# Shaping a nanobody against a bacterial N-acetyltransferase domain

An isoleucine on an exposed strand sat at the center of this site on a bacterial N-acetyltransferase domain-containing protein. The starting nanobody laid its CDR3 along that strand, backbone to backbone, while its aromatic side chains met a neighboring loop and helix. Every structure and outcome here was computed, and none was measured.

Target: MYDGELLNASIENEAGAVVAALNGHTWGGCCEVLNLWVHEDLRGAGVGSALMQAAEQEAVGRGCDQIVLWTHSFQAPKFYEKLGFQRLAPIPEYPIGHESIIYIKHLT

Starting nanobody: QVQLVESGGGLVQAGGSLRLSCAASGFVSNLLYLWWYRQAPGKEREWVAAIDLISGSTWYADSVKGRFTISRDNAKNTVYLQMNSLKPEDTAVYYCNVLKQLRTLKYRDYWGQGTQVTVSA

The predicted pose of the binder on its target:
Amino acid sequence: MYDGELLNASIENEAGAVVAALNGHTWGGCCEVLNLWVHEDLRGAGVGSALMQAAEQEAVGRGCDQIVLWTHSFQAPKFYEKLGFQRLAPIPEYPIGHESIIYIKHLT
Amino acid sequence: QVQLVESGGGLVQAGGSLRLSCAASGFVSNLLYLWWYRQAPGKEREWVAAIDLISGSTWYADSVKGRFTISRDNAKNTVYLQMNSLKPEDTAVYYCNVLKQLRTLKYRDYWGQGTQVTVSA
């Protein structure tokens, strides 16, 4: 039997509002990051990297051997490459003029 | 909770230097990162510099690289921003912001009130 387990990380400000979040899950020894969002006021400072590192540590603790994620070329693909993700597969022209990209990071 | 107090701002001529301080008090355990931001009148807040409080690694915005340096005094729970070769475009209110881990995958950030830096031509 395969059981999925949510992997969600968040930063709240002092008023309790979420200002950054990572959403994903683990199952079958794999981690998938579904969403990473950082409030505009915090961008450029490495907050997204901090959340990705937290997710990686949790995935390793759960026994995962990889993280996979899906992004678009008009988003920030070089951000994931700087974190050690490898470009696995593209879907060209999805959407037109751009591509969707699958990234993987092996956690061995 | 964490309280942050910035200090060390003031008026300085172009080419001059200032050292800002961000002093943390209260429940200061599990602080992970400290960022410096600045905001000039009529402009959006922009990130300036950062330190990983566990590893000691630092990184900087391109506009300040080579001129600004972060250091830390662990005994005083204080982080410093040494600002050299100041330019009029560095004029802004400077804020520190820290990230505290509350529990696994749950974090809270805290902001200081800011300190004014004015660089005259």
């Amino acid at each position: 039997m395969y059981d999925g387990e949510l992997l969600n990380a968040s930063i709240e400000n002092e008023a309790g509002a979420v200002v950054a979040a990572l959403n994903g899950h683990t199952w079958g020894g794999c981690c998938e990051v579904l969403n990473l969002w950082v409030h505009e006021d915090l961008r450029g400072a490495g907050v997204g990297s901090a959340l990705m590192q937290a997710a990686e540590q949790e995935a390793v603790g759960r026994g995962c051997d990889q993280i996979v994620l899906w992004t678009h070329s008009f988003q920030a693909p070089k951000f994931y490459e700087k974190l050690g993700f490898q470009r696995l597969a593209p879907i060209p022209e999805y959407p037109i003029g751009h591509e969707s990209i699958i990234y993987i990071k092996h956690l061995t | 909770q964490v309280q942050l107090v910035e200090s060390g701002g003031g008026l300085v001529q172009a080419g001059g230097s200032l050292r800002l301080s961000c002093a943390a008090s209260g429940f200061v355990s599990n602080l992970l990162y400290l960022w410096w931001y600045r905001q000039a009148p009529g402009k959006e807040r922009e990130w300036v510099a950062a330190i990983d409080l566990i590893s000691g690694s630092t990184w900087y915005a391109d506009s300040v690289k080579g001129r600004f340096t972060i250091s830390r005094d662990n005994a005083k729970n204080t982080v410093y921003l040494q600002m050299n070769s100041l330019k009029p475009e560095d004029t802004a209110v400077y804020y520190c912001n820290v990230l505290k881990q509350l529990r696994t995958l749950k974090y809270r950030d805290y902001w200081g009130q800011g300190t004014q830096v004015t660089v005259s031509a």

Numbering runs sequentially along each chain, not by an antibody scheme. Each design made swaps in the baseline, the best nanobody so far, which changed only when a design beat it.

Design 1. W35→V and N97→V changed the nanobody's CDR1 and CDR3. W35 had packed against target A45 and V47 and hydrogen-bonded to the A45 backbone, while N97 grazed target L42. Predicted affinity fell sharply. No reliable pose emerged, perhaps because valine lacks tryptophan's reach and side-chain hydrogen bond.

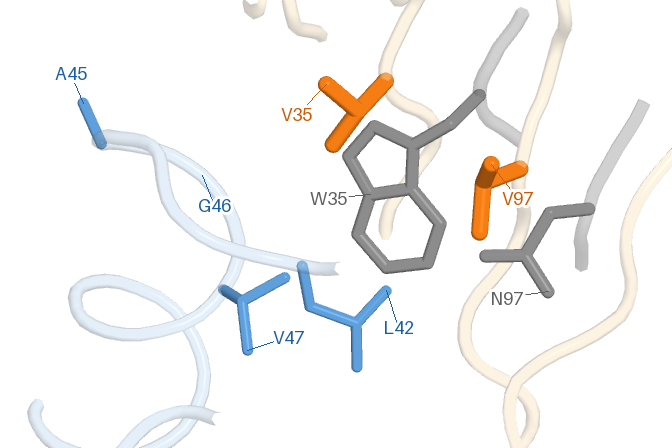
W35→V and N97→V near target L42, A45 and V47, with old side chains gray, new ones orange and target residues blue. Only one of the repeated predictions is pictured each time, with dashes for its possible hydrogen bonds; only those that persist from model to model count as bonds in the text.

Design 2. L99→P and Y107→H replaced two residues resting on target I11; Y107 also touched target L51 and paired with the S10 and E12 backbone. The design was far inferior by the score and could not be placed confidently. Proline may have distorted CDR3, or histidine may have been too polar for this hydrophobic patch.

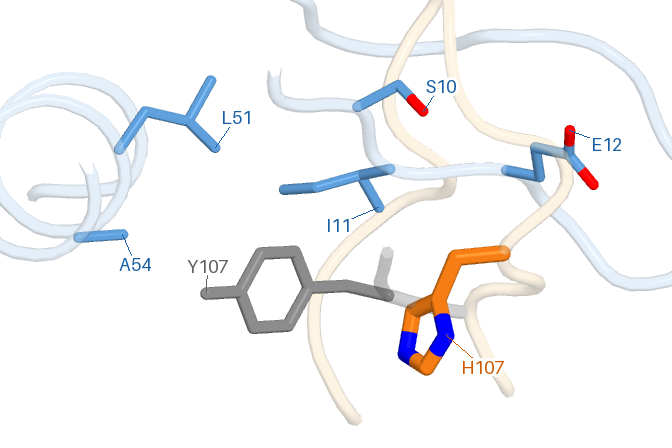
Y107→H, laid onto the earlier pose, near target I11 and L51.

Design 3. W35→F and Y107→H altered the rings facing target A45 and I11, respectively. The pair was computed to be strongly unfavorable, leaving the binding mode uncertain. Aromatic character alone was apparently insufficient: phenylalanine, for one, lacks tryptophan's NH donor.

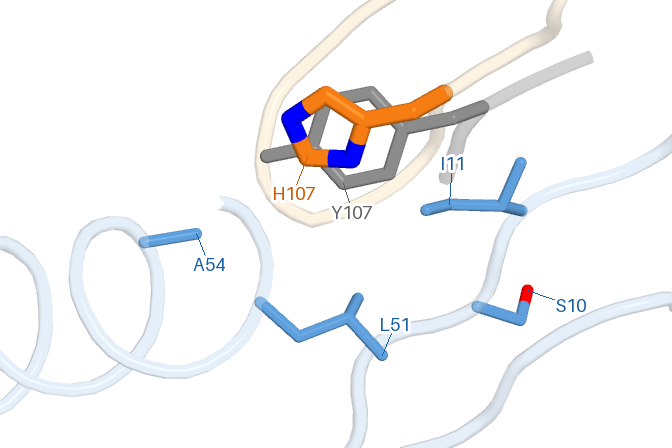
Y107→H beside target I11, L51 and A54.

Design 4. R108→W replaced a salt bridge partner of target E12, and D109→Y changed a residue lying against target I11. Predicted affinity dropped steeply. With no dependable pose, the missing salt bridge and the bulk of two adjacent rings were both plausible causes.

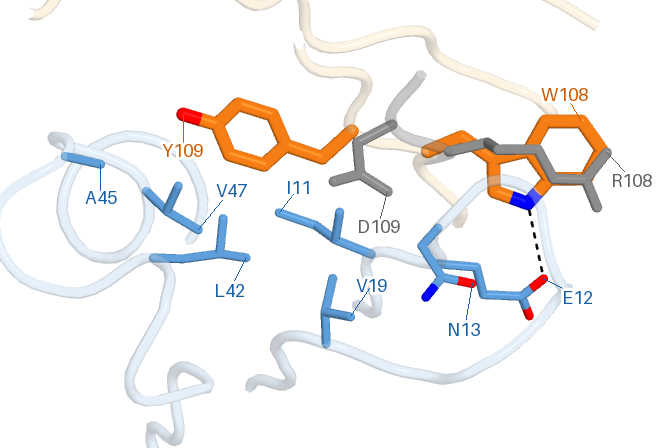
R108→W and D109→Y near target I11, E12 and L42.

Design 5. T104→V and L105→V came together. T104 had only brushed target E58, whereas L105 nestled between the target's strand (L7, N8, A9) and helix (A54, E58). The result was much inferior by the score, without a convincing complex. Valine may have been too short to span that groove.

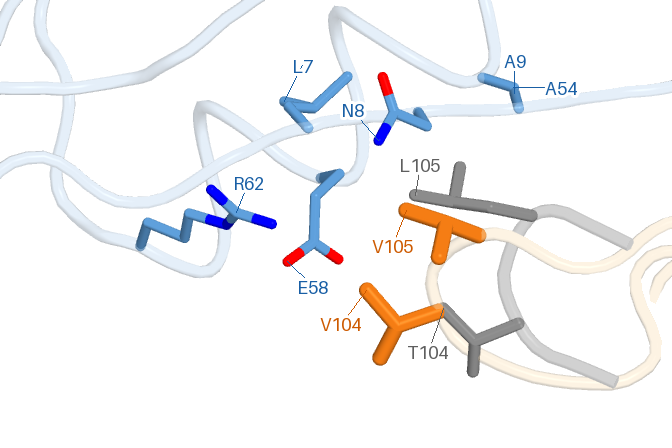
T104→V and L105→V near target L7, A9, A54 and E58.

Design 6. L34→N changed a CDR1 residue with no consistent target contact, and K106→R one that skimmed target S10. Predicted affinity rose, and both swaps entered the baseline. R106 hydrogen-bonded to the backbone of target N8. Arginine's longer reach may have helped, though an indirect effect of nanobody N34 could not be excluded.

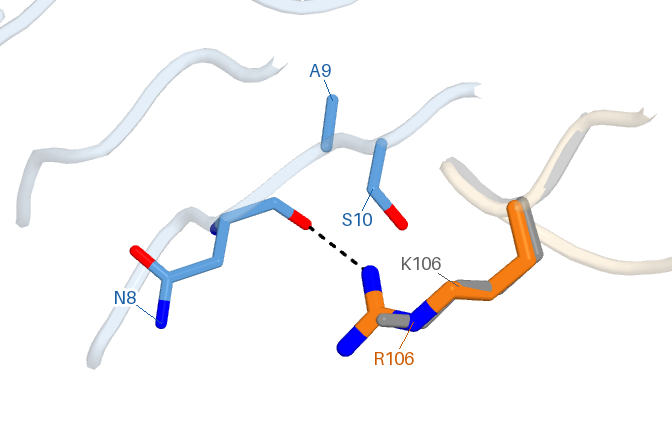
K106→R alongside target N8, A9 and S10.

Design 7. L102→I altered a leucine with no lasting contact, and L105→Y the one in the groove by target A9 and A54. The combination was computed to be highly unfavorable. No trustworthy pose remained, possibly because tyrosine overfilled the groove.

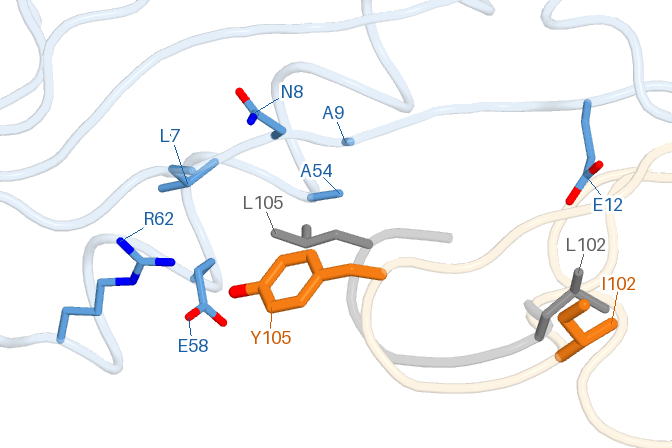
L105→Y and L102→I, laid onto the earlier pose, with target A9, A54 and E58.

Design 8. L105→I, D109→E and Y110→W were conservative swaps at the target's groove, I11 and E14, respectively. Predicted affinity fell a long way, and the pose became uncertain. Isoleucine branches closer to the backbone than leucine and may have fitted poorly, but any of the three could have been responsible.

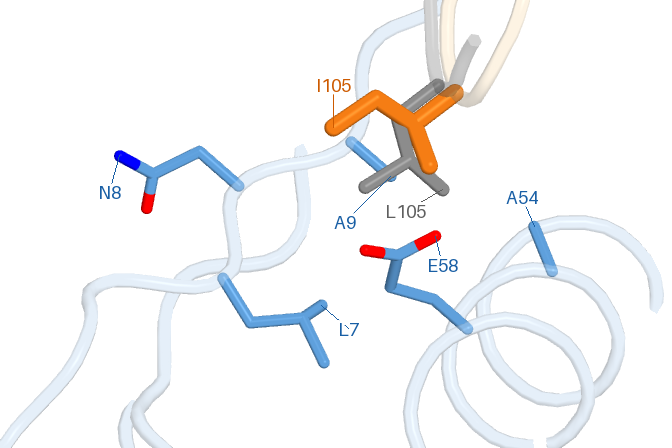
L105→I among target L7, A9, A54 and E58.

Design 9. Y33→L, W59→I and Y107→Q exchanged three aromatics. Y33 had touched target A50 and hydrogen-bonded to Q53, W59 in CDR2 had bonded to the target's A45 backbone, and Y107 had covered target I11 and L51. This design was far inferior by the score and lacked a credible pose. It probably surrendered too much packing surface.

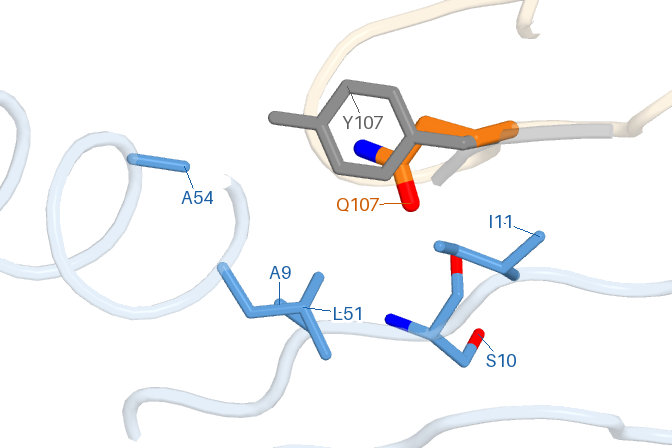
Y107→Q, laid onto the earlier pose, near target I11, L51 and A54.

Design 10. V28→T changed a CDR1 residue without steady contacts, and Y107→M replaced the ring on target I11 and L51. The pair was computed to be favorable and was carried forward. M107 kept those contacts and the backbone pairing while adding target A50 and A54, suggesting that its flexible, nonpolar chain suited the helix face. Nanobody Q101 gained a hydrogen bond to target Q57, while W59 traded its bond to target A45 for packing. Neither swap was tested alone.

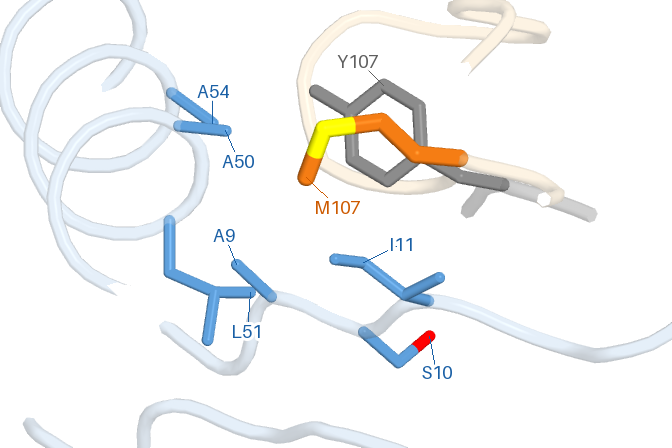
Y107→M near target I11, A50, L51 and A54.

Design 11. L99→I and D109→W changed two neighbors of target I11. Predicted affinity fell. Both still touched I11, and W109 also reached target L42 and V47, while nanobody R108 lost its packing against target N13. These contacts did not readily explain the decline.

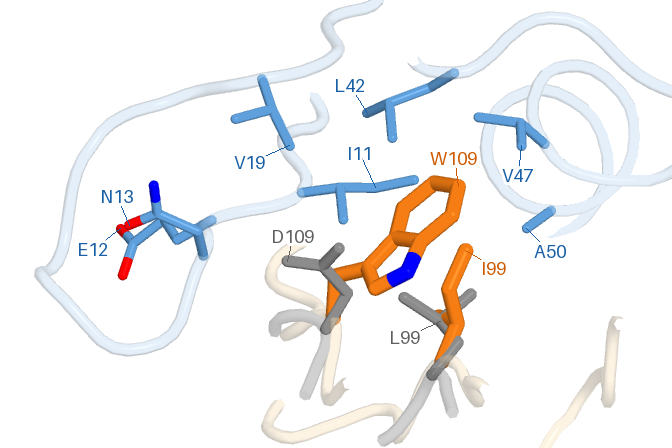
L99→I and D109→W near target I11, L42 and V47.

Design 12. W35→Q, L105→F and R108→E altered the contacts with the target's A45 loop, groove and E12, respectively. The set was computed to be very unfavorable, and no pose was reliable. Among several possible causes, glutamate put a negative charge where arginine had paired with an acid.

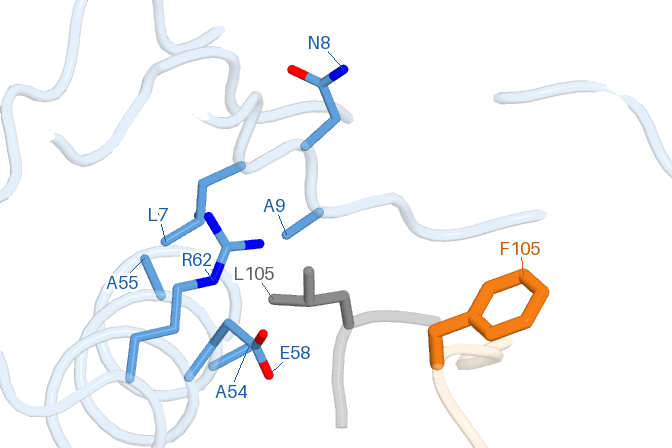
L105→F, laid onto the earlier pose, near target L7, A54 and E58.

Design 13. W35→Y replaced a hydrogen-bond donor to the target's A45 backbone, and T104→F a residue now resting against target Q57 and E58. The design was greatly inferior by the score. Y35 packed against target A45 and V47 without the hydrogen bond, F104 found no steady partner, and nanobody Q101 lost its bond to Q57. Losses in either region could have mattered.

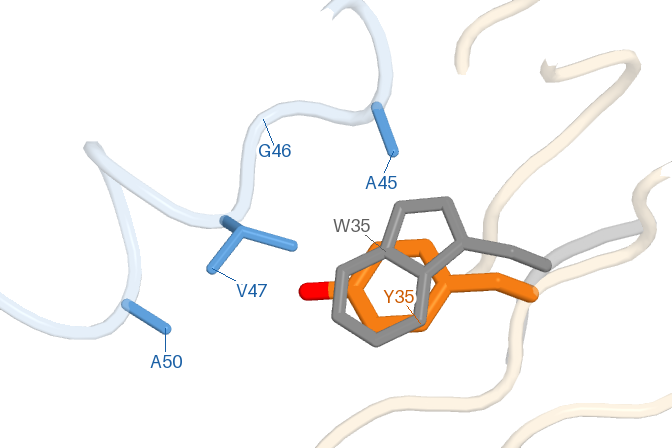
W35→Y beside target A45, G46 and V47.

Design 14. W35→L and L99→R changed side chains touching target V47 and I11, respectively. Predicted affinity fell heavily, with no well-defined complex. Leucine could not supply tryptophan's hydrogen bond, and arginine probably brought charge into a nonpolar spot.

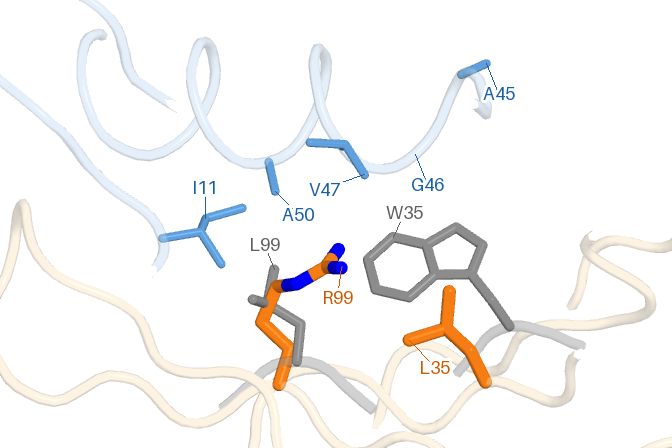
W35→L and L99→R near target I11, A45 and V47.

Design 15. R106→S shortened a residue that by now formed a salt bridge with target E12, and D109→Y put a ring at the contact with target I11. The pair was computed to be strongly unfavorable. S106 only grazed target S10, while Y109 added target L42. Losing the salt bridge, or placing a hydroxyl among hydrophobic residues, may have outweighed that gain.

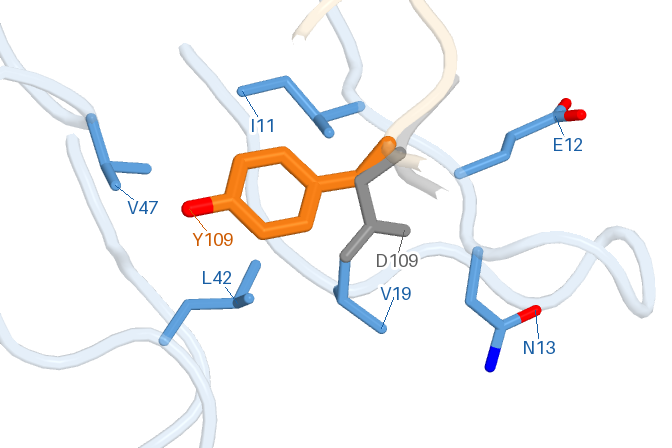
D109→Y near target I11, V19, L42 and V47.

Design 16. Y33→L, M107→T and R108→T shrank three side chains. Y33 had met target G46 and A50, M107 the target's I11 and helix, and R108 target E12 and N13. The design was far inferior by the score, and its placement was unresolved. Reduced packing and a missing salt bridge were likely contributors.

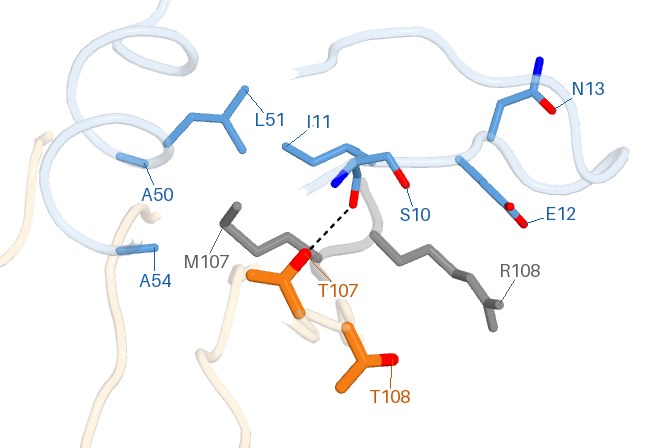
M107→T and R108→T near target I11, E12 and L51.

Design 17. W59→L changed a contact with target A45, while L99→W and M107→I changed two with target I11. Predicted affinity plunged, and no pose could be trusted. Tryptophan may have crowded the interface, or branched isoleucine may have lacked methionine's reach.

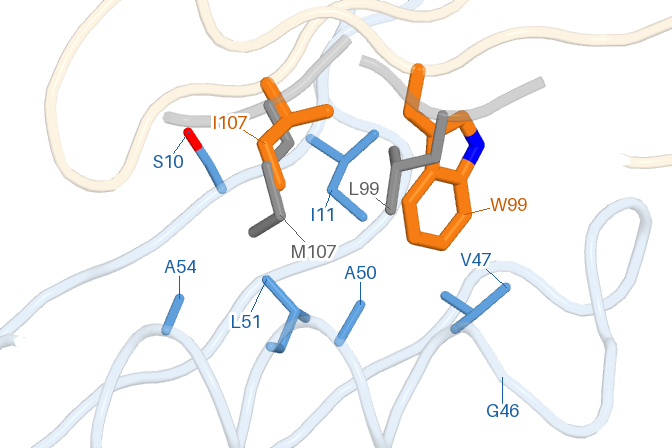
L99→W and M107→I near target I11, V47 and A50.

Design 18. T58→A altered a CDR2 residue without regular contacts, M107→Y restored tyrosine between the target's I11 and helix, and D109→F replaced the acid against I11. The design was superior by the score and became the baseline. F109 kept the backbone bond to target E12 and packed against I11, V19, L42 and V47. Y107 touched target I11 and A54, and nanobody W59 regained its bond to target A45. Phenylalanine plausibly suited this hydrophobic patch better than a charged, hydroxyl-bearing or bulkier side chain, though its effect was not isolated.

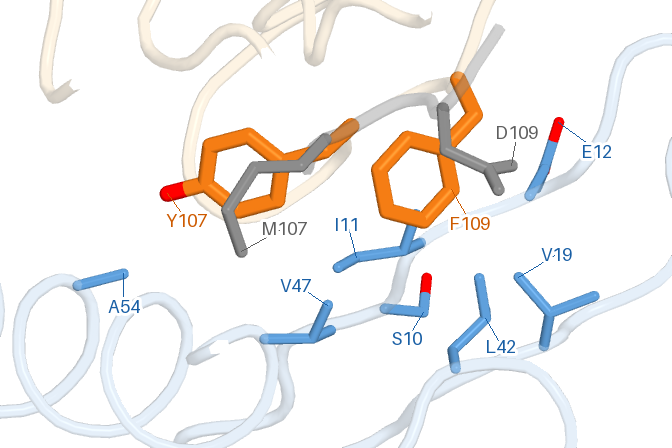
M107→Y and D109→F near target I11, V19, L42, V47 and A54.

Design 19. W35→N and W59→M replaced both tryptophans hydrogen-bonded to the target's A45 backbone, and R106→Y a residue now just brushing target S10. Predicted affinity fell sharply. N35 made no sustained contact, M59 packed against A45 without a hydrogen bond, and Y106 stayed peripheral. A looser hold on the target's loop was the likely cause.

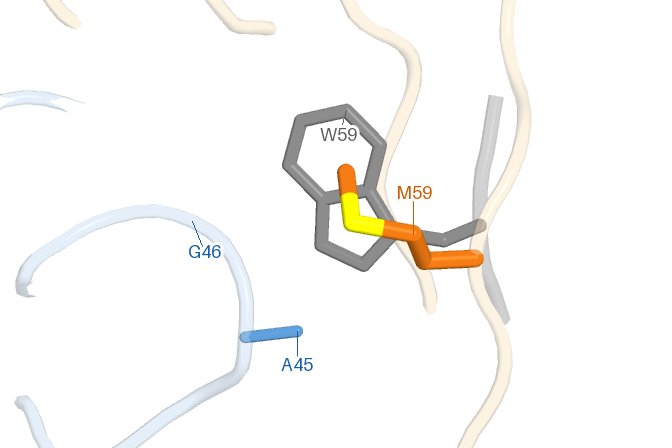
W59→M beside target A45 and G46.

Design 18 was the best overall, far superior to the start by the score, with a confidently predicted interface. It carried V28→T, L34→N, T58→A, K106→R and D109→F.

Final nanobody: QVQLVESGGGLVQAGGSLRLSCAASGFTSNLLYNWWYRQAPGKEREWVAAIDLISGSAWYADSVKGRFTISRDNAKNTVYLQMNSLKPEDTAVYYCNVLKQLRTLRYRFYWGQGTQVTVSA

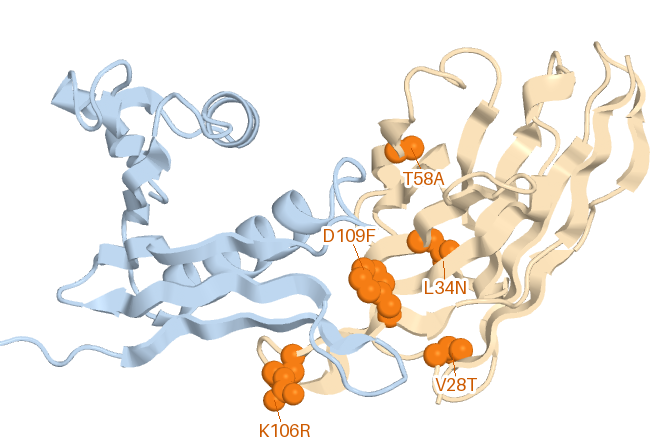
The final complex, with the target pale blue, the nanobody pale orange and side chains that differ from the start as orange spheres.

Because swaps always came in groups, preferences at single positions remained inferences. The predictions favored a CDR3 whose backbone paired with target S10 and E12 through positions 105, 107 and 109. They favored leucine at 105 for the groove, tyrosine or methionine at 107 between target I11 and the helix, and phenylalanine at 109 against target I11, V19, L42 and V47. Nanobody L99 added nonpolar cover for I11, and arginines at 106 and 108 suited the strand's polar face, with R108 pairing with target E12. At the target's A45 loop, tryptophans at nanobody positions 35 and 59 offered both packing and hydrogen bonds, flanked by Y33 and W47.

The predictions argued against replacing the nanobody's W35, L99, L105 or R108, and against small polar or beta-branched side chains at 107. They also gave no support to bulk for its own sake: tyrosine and tryptophan at 109 could add contacts, yet only the design with phenylalanine there came out ahead.